User: Which surface does this minibinder cover on its target, a NUDIX domain-containing protein from Actinomycetes?

Target: MDVPFSTDPPPDELITNIHVVCFVDDRIVLCRDDRDAWLVPGGTREAGEAIEDCVIRELREEAGARLAGPLRWLGAHYATSDRPTPYREWQPHPHKAWLWCSAEVVLGGAPTNPDDAEQILEVRAWPFDEAIRLAATDGAHMAELLGLAAELRGAG

Starting binder: MSELSPEAREAKEEFRRELEERRARGDDSPAGRGSTFIFLEINLDELKAAGVPNEKIQELKDYIRELHRGDDYEEKLEAIIQFLERL

A model of the two together, with the target as the first chain:
């Protein structure tokens, strides 16, 4: 299975997962879980859920955050399954996309920490270089995506 | 001591098989490792969807996090394959 990244927008119906690089002033919001990893908020789109509603829900659940501006496109990973049927019957199959976007946000509360989701112990906005370094401990691809988001924000 | 459902067992075997195929390609370049990291995240989500218990998902995340550190890549990739076999 190849999982190419593309800046071309995926069709809405292919988007199954959404992650959001969140900016507060000159900082990036990361969420620390109970295993001491600093994560970008996001997760699995629910059945019938609009993209923005998924973002709003994920930001509330994991970051205690609210959108302060429009979603901005970064790109998506595209995947194709070899299975005859999906594990989640409401999800697109055999093609799906994992969307990455960014947004300006405001922090205003604690993560809700539902039992079946990531348990977030701390939410903090970090300077760009520190956020990128922290995200890299959860994978170099995470640091690259944060870098892209910061570059695109500065360009426009 | 839960055993996996038939659907979850199928999911983990498919994940293991595809990961072994990727390892056999031997693409250890930065682009090849990046592709593998995304592949791992997508298949982790498919294990969740297939009903693999959250405790096992979190253990697997720990192995994947070790792989992201970049050192001992082949050994750590093998550790993930072995975890999937035991799952």
């Amino acid at each position: 299975m190849d999982v190419p990244f593309s800046t071309d927008p995926p069709p809405d119906e292919l988007i199954t997962n959404i992650h959001v690089v969140c900016f507060v002033d000159d900082r990036i919001v990361l969420c620390r879980d109970d295993r001491d990893a600093w994560l970008v908020p996001g997760g699995t789109r629910e059945a019938g859920e609009a993209i923005e509603d998924c973002v709003i829900r994920e930001l509330r659940e994991e970051a205690g955050a609210r959108l302060a501006g429009p979603l901005r496109w970064l790109g998506a990973h595209y995947a194709t399954s070899d299975r005859p049927t999906p594990y989640r019957e409401w999800q697109p199959h055999p093609h799906k996309a994992w969307l990455w976007c960014s947004a300006e946000v405001v922090l205003g509360g604690a993560p809700t920490n539902p039992d079946d989701a990531e348990q977030i112990l701390e939410v903090r906005a970090w300077p760009f270089d520190e956020a990128i370094r922290l995200a890299a401990t959860d994978g170099a691809h995470m640091a690259e995506l944060l870098g892209l988001a910061a570059e695109l924000r500065g360009a426009g | 001591m839960s055993e996996l459902s038939p659907e979850a067992r199928e999911a983990k075997e498919e994940f293991r098989r595809e990961l072994e195929e990727r390892r056999a390609r031997g693409d250890d370049s930065p682009a090849g490792r990046g592709s593998t990291f995304i592949f791992l995240e997508i298949n982790l989500d498919e294990l969740k969807a297939a009903g693999v218990p959250n405790e096992k998902i979190q253990e697997l995340k720990d192995y994947i996090r070790e792989l992201h550190r970049g050192d001992d890549y082949e050994e750590k990739l093998e550790a993930i394959i072995q975890f999937l076999e035991r799952l």

Advisor: It covers a largely nonpolar patch formed by the target's Val3, His77, Trp98 and His141, bordered by charged loops and Tyr87. The binder's second helix lies across the patch, while its first and third reach the loops. All structures and binding effects described here are predicted rather than measured.

User: What happens with the binder swaps Glu14→Arg, Lys48→Ile and Arg65→Lys?

Advisor: Glu14 sits near target Asp82, Lys48 has no steady partner, and Arg65 forms salt bridges with target Asp33 and Asp138. The modelled interface deteriorates sharply, leaving no reliable pose. Lysine may span two carboxylates less well than arginine, but no swap is isolated.

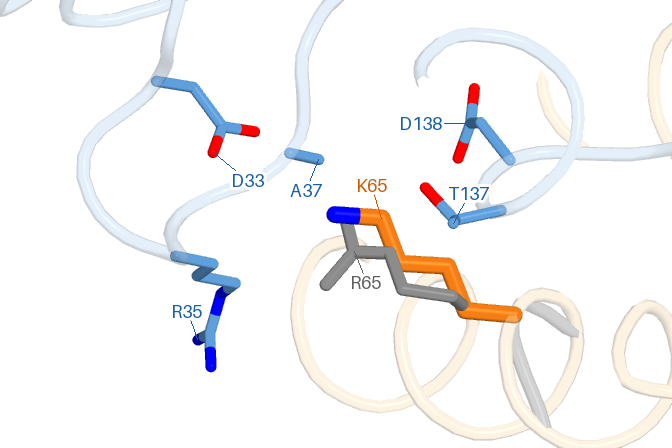
Arg65→Lys is overlaid on the earlier pose near target Asp33 and Asp138, with the old side chain gray, the new orange and target residues blue. Each close-up shows one of several predicted models, with close polar atoms joined by dashes; only those that persist from model to model count as bonds in the text.

User: And Asp45→Lys with Glu46→Arg?

Advisor: These second-helix acids pair with target Arg88 and Lys96, respectively. The modelled interface deteriorates badly, and the binder's placement becomes uncertain. Reversing both charges probably turns attraction into repulsion.

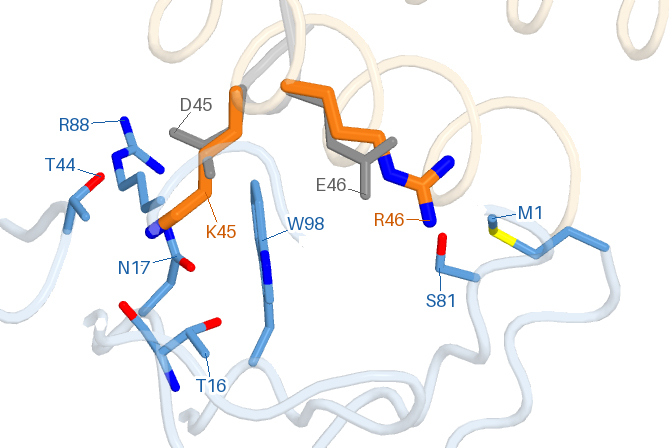
Asp45→Lys and Glu46→Arg are overlaid on the earlier pose near target Thr44, Arg88 and Trp98.

User: What about Ser35→Tyr and His68→Thr?

Advisor: Ser35 grazes target Val3, while His68 rests against target Asp138 and Gly139, hydrogen-bonding to the former's backbone. Here the modelled interface deteriorates. Tyr35 leans on target Val3, but Thr68 keeps only the Gly139 contact, perhaps because it is too short.

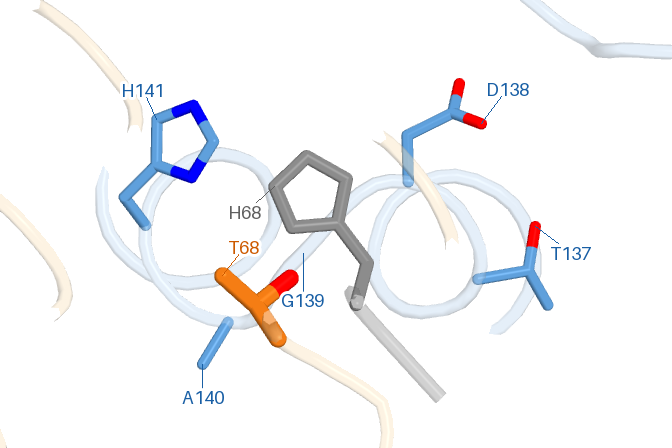
His68→Thr is shown beside target Asp138 and Gly139.

User: How do Ala11→Thr and Ile38→Val fare?

Advisor: Ala11 touches target Tyr87, and Ile38 nestles among target Val3, His77 and His141. The modelled interface holds about level, so the starting design stays. Thr11 adds a hydrogen bond to target Tyr87, and Val38 trades target His141 for Trp98. Losing the salt bridge to target Lys96 may offset the gains.

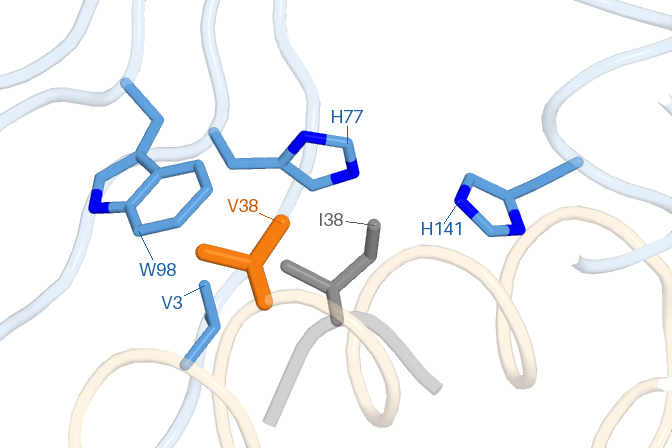
Ile38→Val is shown among target Val3, His77, Trp98 and His141.

User: What do Arg25→Asp, Ile38→Tyr and Glu46→Gln do?

Advisor: Arg25 and Glu46 pair with target Asp2 and Lys96, and Ile38 occupies the central patch. The modelled interface deteriorates severely, with no dependable pose. Tyrosine may be too bulky, and neither of the other replacements can preserve its salt bridge.

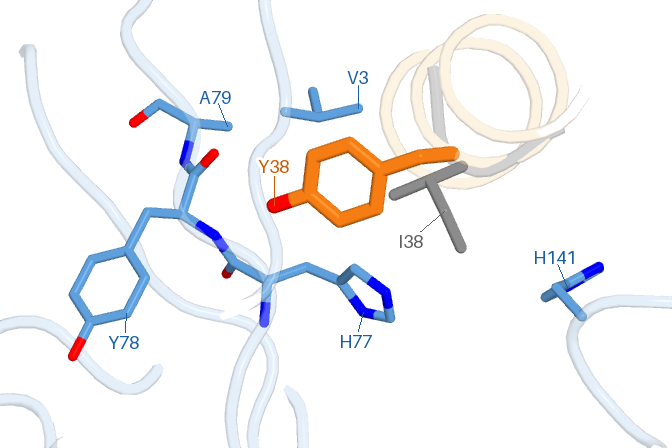
Ile38→Tyr is overlaid on the earlier pose near target Val3, His77 and His141.

User: And Arg22→Asp with Glu41→Pro?

Advisor: Arg22 hydrogen-bonds to the backbone of target Met1, and Glu41 lies against target Trp98. A large deterioration of the modelled interface follows, without a clear placement. Aspartate cannot donate that hydrogen bond, and proline probably distorts the second helix.

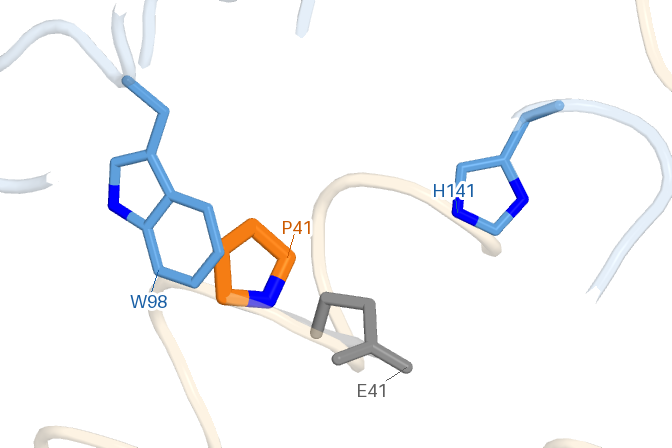
Glu41→Pro is overlaid on the earlier pose near target Trp98 and His141.

User: What comes of Glu7→Leu, Glu18→Asp and Gly34→Ala?

Advisor: In the first helix, Glu7 touches target Tyr87 and Glu18 sits near the like-charged target Asp82; Gly34 has no steady partner. The modelled interface improves, making this the best design so far. Leu7 keeps the tyrosine contact, Asp18 and Ala34 brush target Met1 and His141, and binder Glu14 gains contacts with target Arg83 and Tyr87. Nonpolar packing, reduced repulsion and a steadier second helix could each contribute.

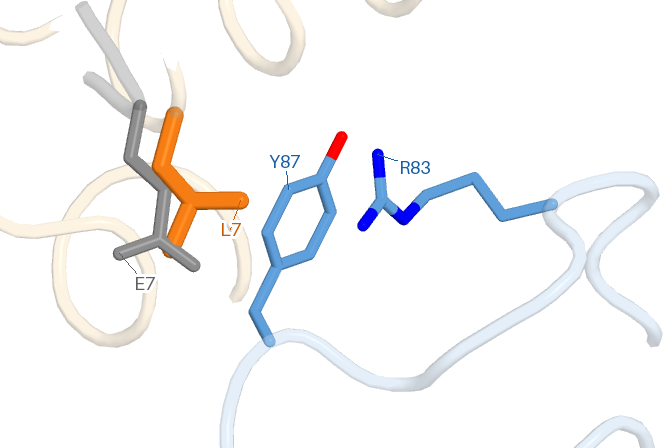
Glu7→Leu is shown beside target Arg83 and Tyr87.

User: From there, what about Phe37→Ser and Asn54→Lys?

Advisor: Phe37 only skims target His141, as Asn54 does target Ala117. The modelled interface improves greatly, and both swaps carry forward. Ser37 fits against target Ala140 and His141, hydrogen-bonding to the alanine's backbone and to the histidine, while Lys54 just reaches target Asp115. A small hydroxyl side chain seems to suit this edge, though the step does not separate the swaps.

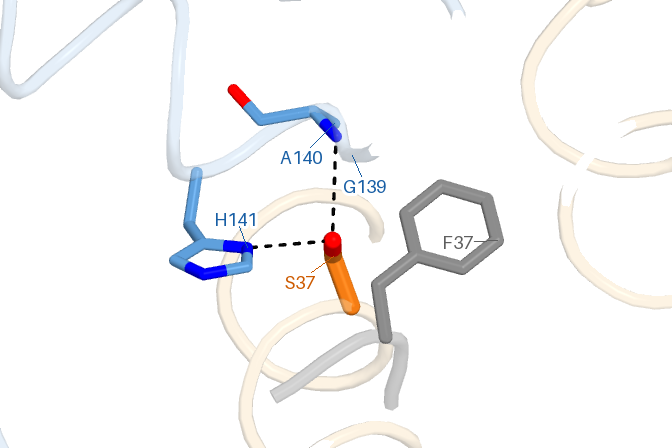
Phe37→Ser is shown beside target Gly139, Ala140 and His141.

User: What follows from Glu14→Arg and Lys54→Glu?

Advisor: Glu14 rests on target Arg83, and Lys54 lies at the fringe by target Asp115. The modelled interface deteriorates steeply. Neither replacement finds a steady partner, and third-helix contacts are lost. Each plausibly meets repulsion from a like charge.

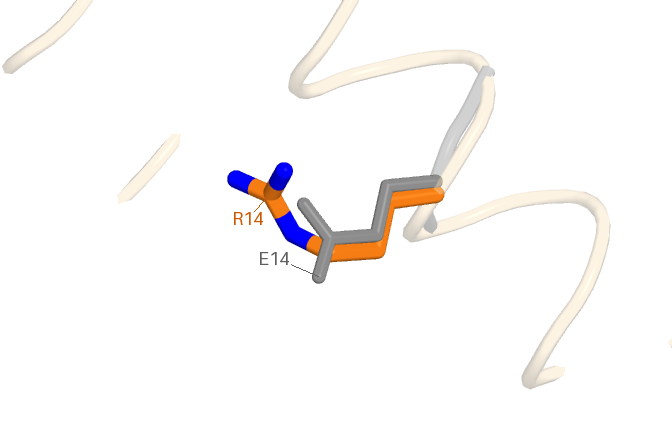
Glu14→Arg is shown with the old binder overlaid on the new pose and no target residue near enough to draw.

User: And Ser37→Asn with Glu46→Asp?

Advisor: Ser37 bonds to target Ala140 and His141, while Glu46 contacts target Tyr87 and Lys96. With this pair, the modelled interface deteriorates. Asp46 keeps both partners, but Asn37 retains only the histidine hydrogen bond, suggesting that the larger amide fits less well.

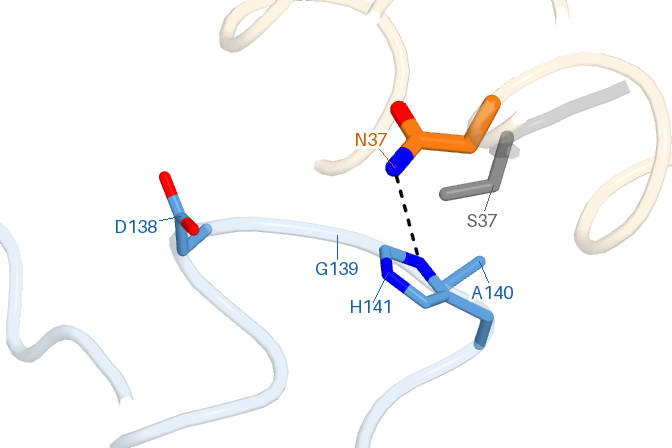
Ser37→Asn is shown beside target Ala140 and His141.

User: How about Glu14→Asn, Arg22→Ile and Ala34→Leu?

Advisor: The old residues touch target Arg83, Met1 and His141, respectively. The modelled interface deteriorates heavily, and no convincing pose emerges. Leucine may crowd the histidine, while the other swaps remove a charge and a hydrogen-bond donor.

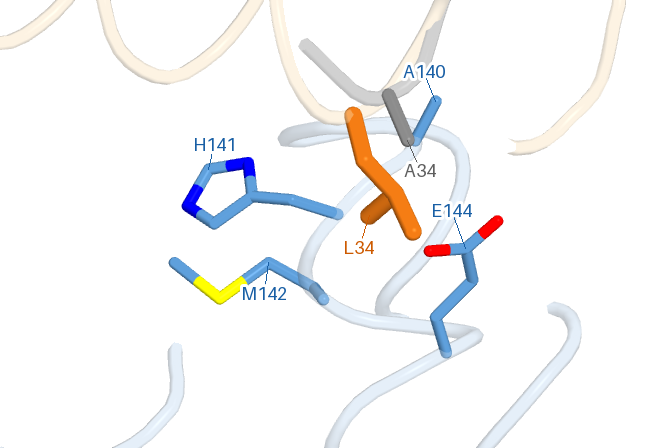
Ala34→Leu is overlaid on the earlier pose near target His141 and Glu144.

User: What happens with Ile38→Phe and Phe39→Lys?

Advisor: Ile38 now contacts target Val3, His77, Trp98 and His141, and Phe39 covers target Met1 and Val3. Deterioration of the modelled interface is large, leaving the pose unresolved. Phenylalanine may overfill the central site, and lysine brings charge to a nonpolar surface.

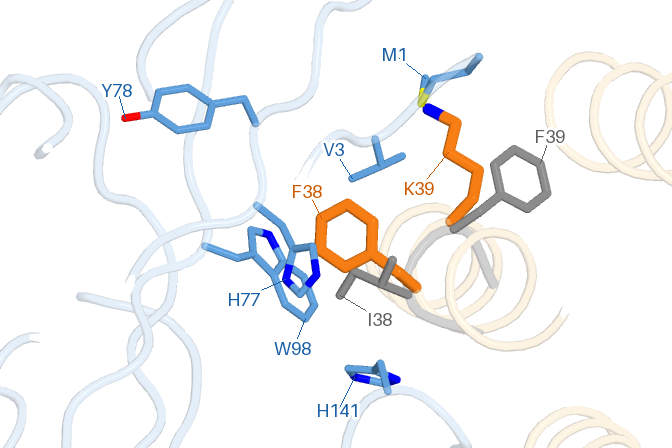
Ile38→Phe and Phe39→Lys are overlaid on the earlier pose near target Met1, Val3 and His77.

User: And Asn43→His with His68→Trp?

Advisor: Asn43 hardly reaches target Met1, and His68 lies along target Thr137, Asp138 and Gly139. The modelled interface improves, and both swaps join the best design so far. His43 settles against target Met1, Trp68 covers target Thr137, Gly139 and Ala140, and binder Lys54 and Arg69 gain hydrogen bonds to the target backbone. The larger side chains probably fill out the rim.

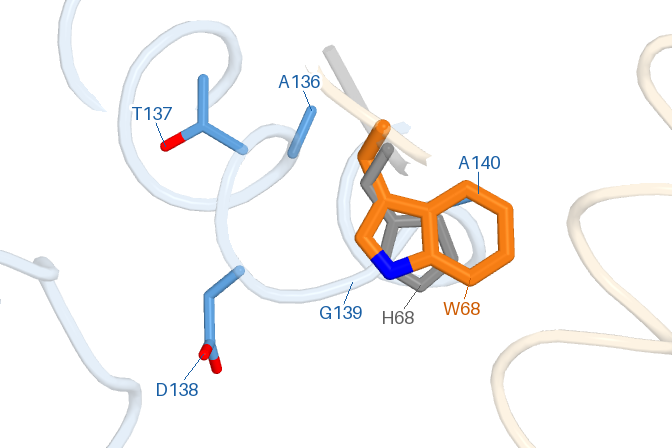
His68→Trp is shown beside target Thr137, Gly139 and Ala140.

User: What do Ile38→Val and Glu41→His do?

Advisor: Ile38 fills the central patch, and Glu41 touches target Trp98. Overall the modelled interface is little changed, and neither swap is kept. Val38 loses target Trp98, while His41 keeps it and adds target His141 and a hydrogen bond to target Asp138. Lost hydrogen bonds from binder Lys54 and Arg69 may cancel the gains.

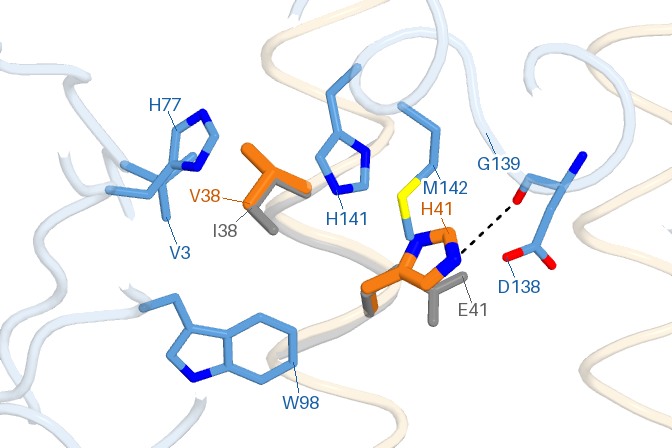
Ile38→Val and Glu41→His are shown near target Trp98, Asp138 and His141.

User: How do Ile42→Phe and Arg65→Phe fare?

Advisor: Ile42 touches target Val3 and Trp98, and Arg65 bridges target Asp33 and Asp138 beside target Ala37. In this step the modelled interface deteriorates. Phe42 adds target His77, Ala79 and Lys96, but Phe65 keeps only target Ala37. The missing salt bridges are the likely cost.

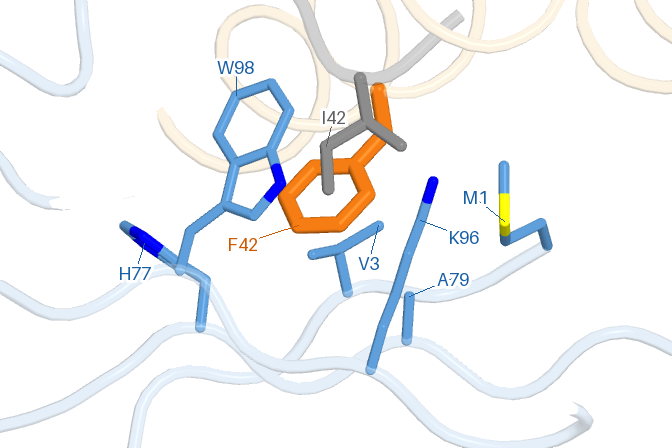
Ile42→Phe is shown among target Val3, His77, Ala79 and Trp98.

User: What if Ile42→Phe comes with Glu46→Asp and Glu75→Ala?

Advisor: Ile42 touches target Val3 and Trp98, Glu46 meets target Tyr87 and Lys96, and Glu75 has no steady partner. The modelled interface comes out about even, so nothing carries forward. Phe42 again spreads wider, Asp46 keeps its partners, and Ala75 gains none. This suggests that the swaps at binder positions 65 and 37 caused the earlier setbacks involving Phe42 and Asp46.

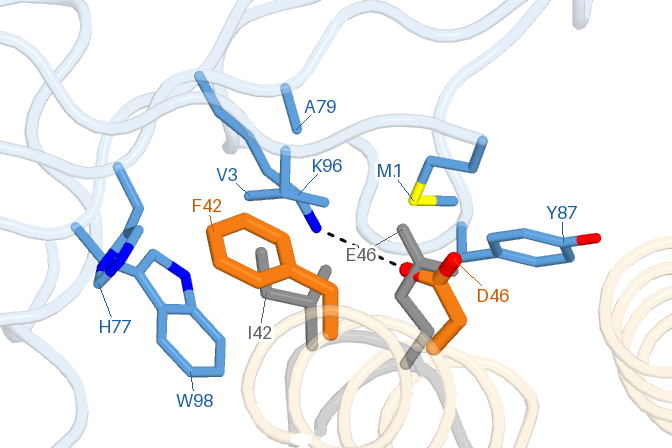
Ile42→Phe and Glu46→Asp are shown near target Tyr87, Lys96 and Trp98.

User: And Asp18→Pro with Glu41→Arg?

Advisor: Asp18 grazes target Met1, and Glu41 leans on target Trp98. The modelled interface is essentially unchanged, and the swaps are dropped. Pro18 stays peripheral, while Arg41 adds target His141 and a salt bridge to target Asp138. Binder Asp45 loses its hydrogen bond to target Thr44, but the contacts don't clearly explain the tie.

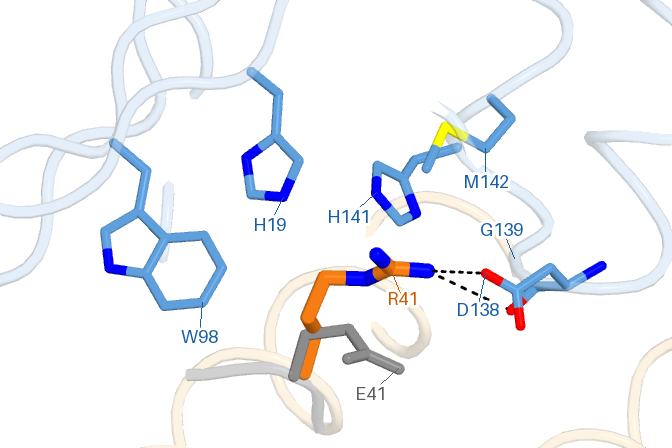
Glu41→Arg is shown near target Trp98, Asp138 and His141.

User: Which design is best overall?

Advisor: It carries Glu7→Leu, Glu18→Asp, Gly34→Ala, Phe37→Ser, Asn43→His, Asn54→Lys and His68→Trp, with a confidently modelled interface that greatly improves on the start.

Final binder: MSELSPLAREAKEEFRRDLEERRARGDDSPAGRASTSIFLEIHLDELKAAGVPKEKIQELKDYIRELWRGDDYEEKLEAIIQFLERL

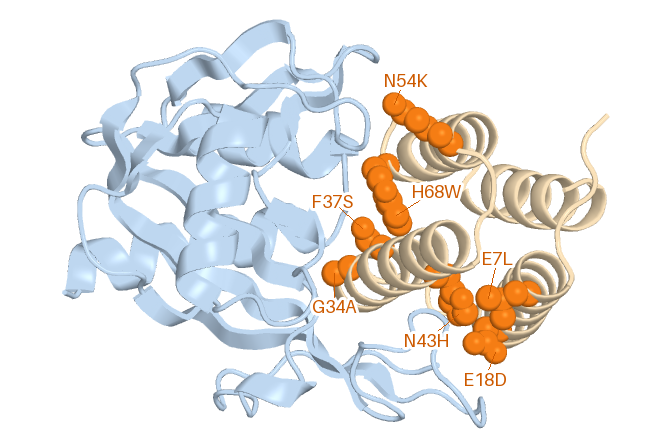
The final complex shows the target in pale blue, the binder in pale orange and the changed side chains as orange spheres.

User: What does this target want from a binder?

Advisor: The predictions favor a nonpolar second-helix core over target Val3, His77 and Trp98: isoleucine or valine at binder position 38, and isoleucine or phenylalanine at 42. Beside target His141, they favor small residues, alanine at 34 and serine at 37. The preferred rim includes binder Leu7, His43, Lys54 and Trp68, though none was tested alone.

They also favor matched charges: acids at binder positions 14, 45 and 46 facing target Arg83, Arg88 and Lys96, arginine at 65 for target Asp33 and Asp138, and arginines at 22 and 25 by the target's N-terminus. Judging from combined swaps, they disfavor reversing those charges, aromatics at binder position 38, bulk at 34, lysine at 39 and proline at the otherwise tolerant position 41.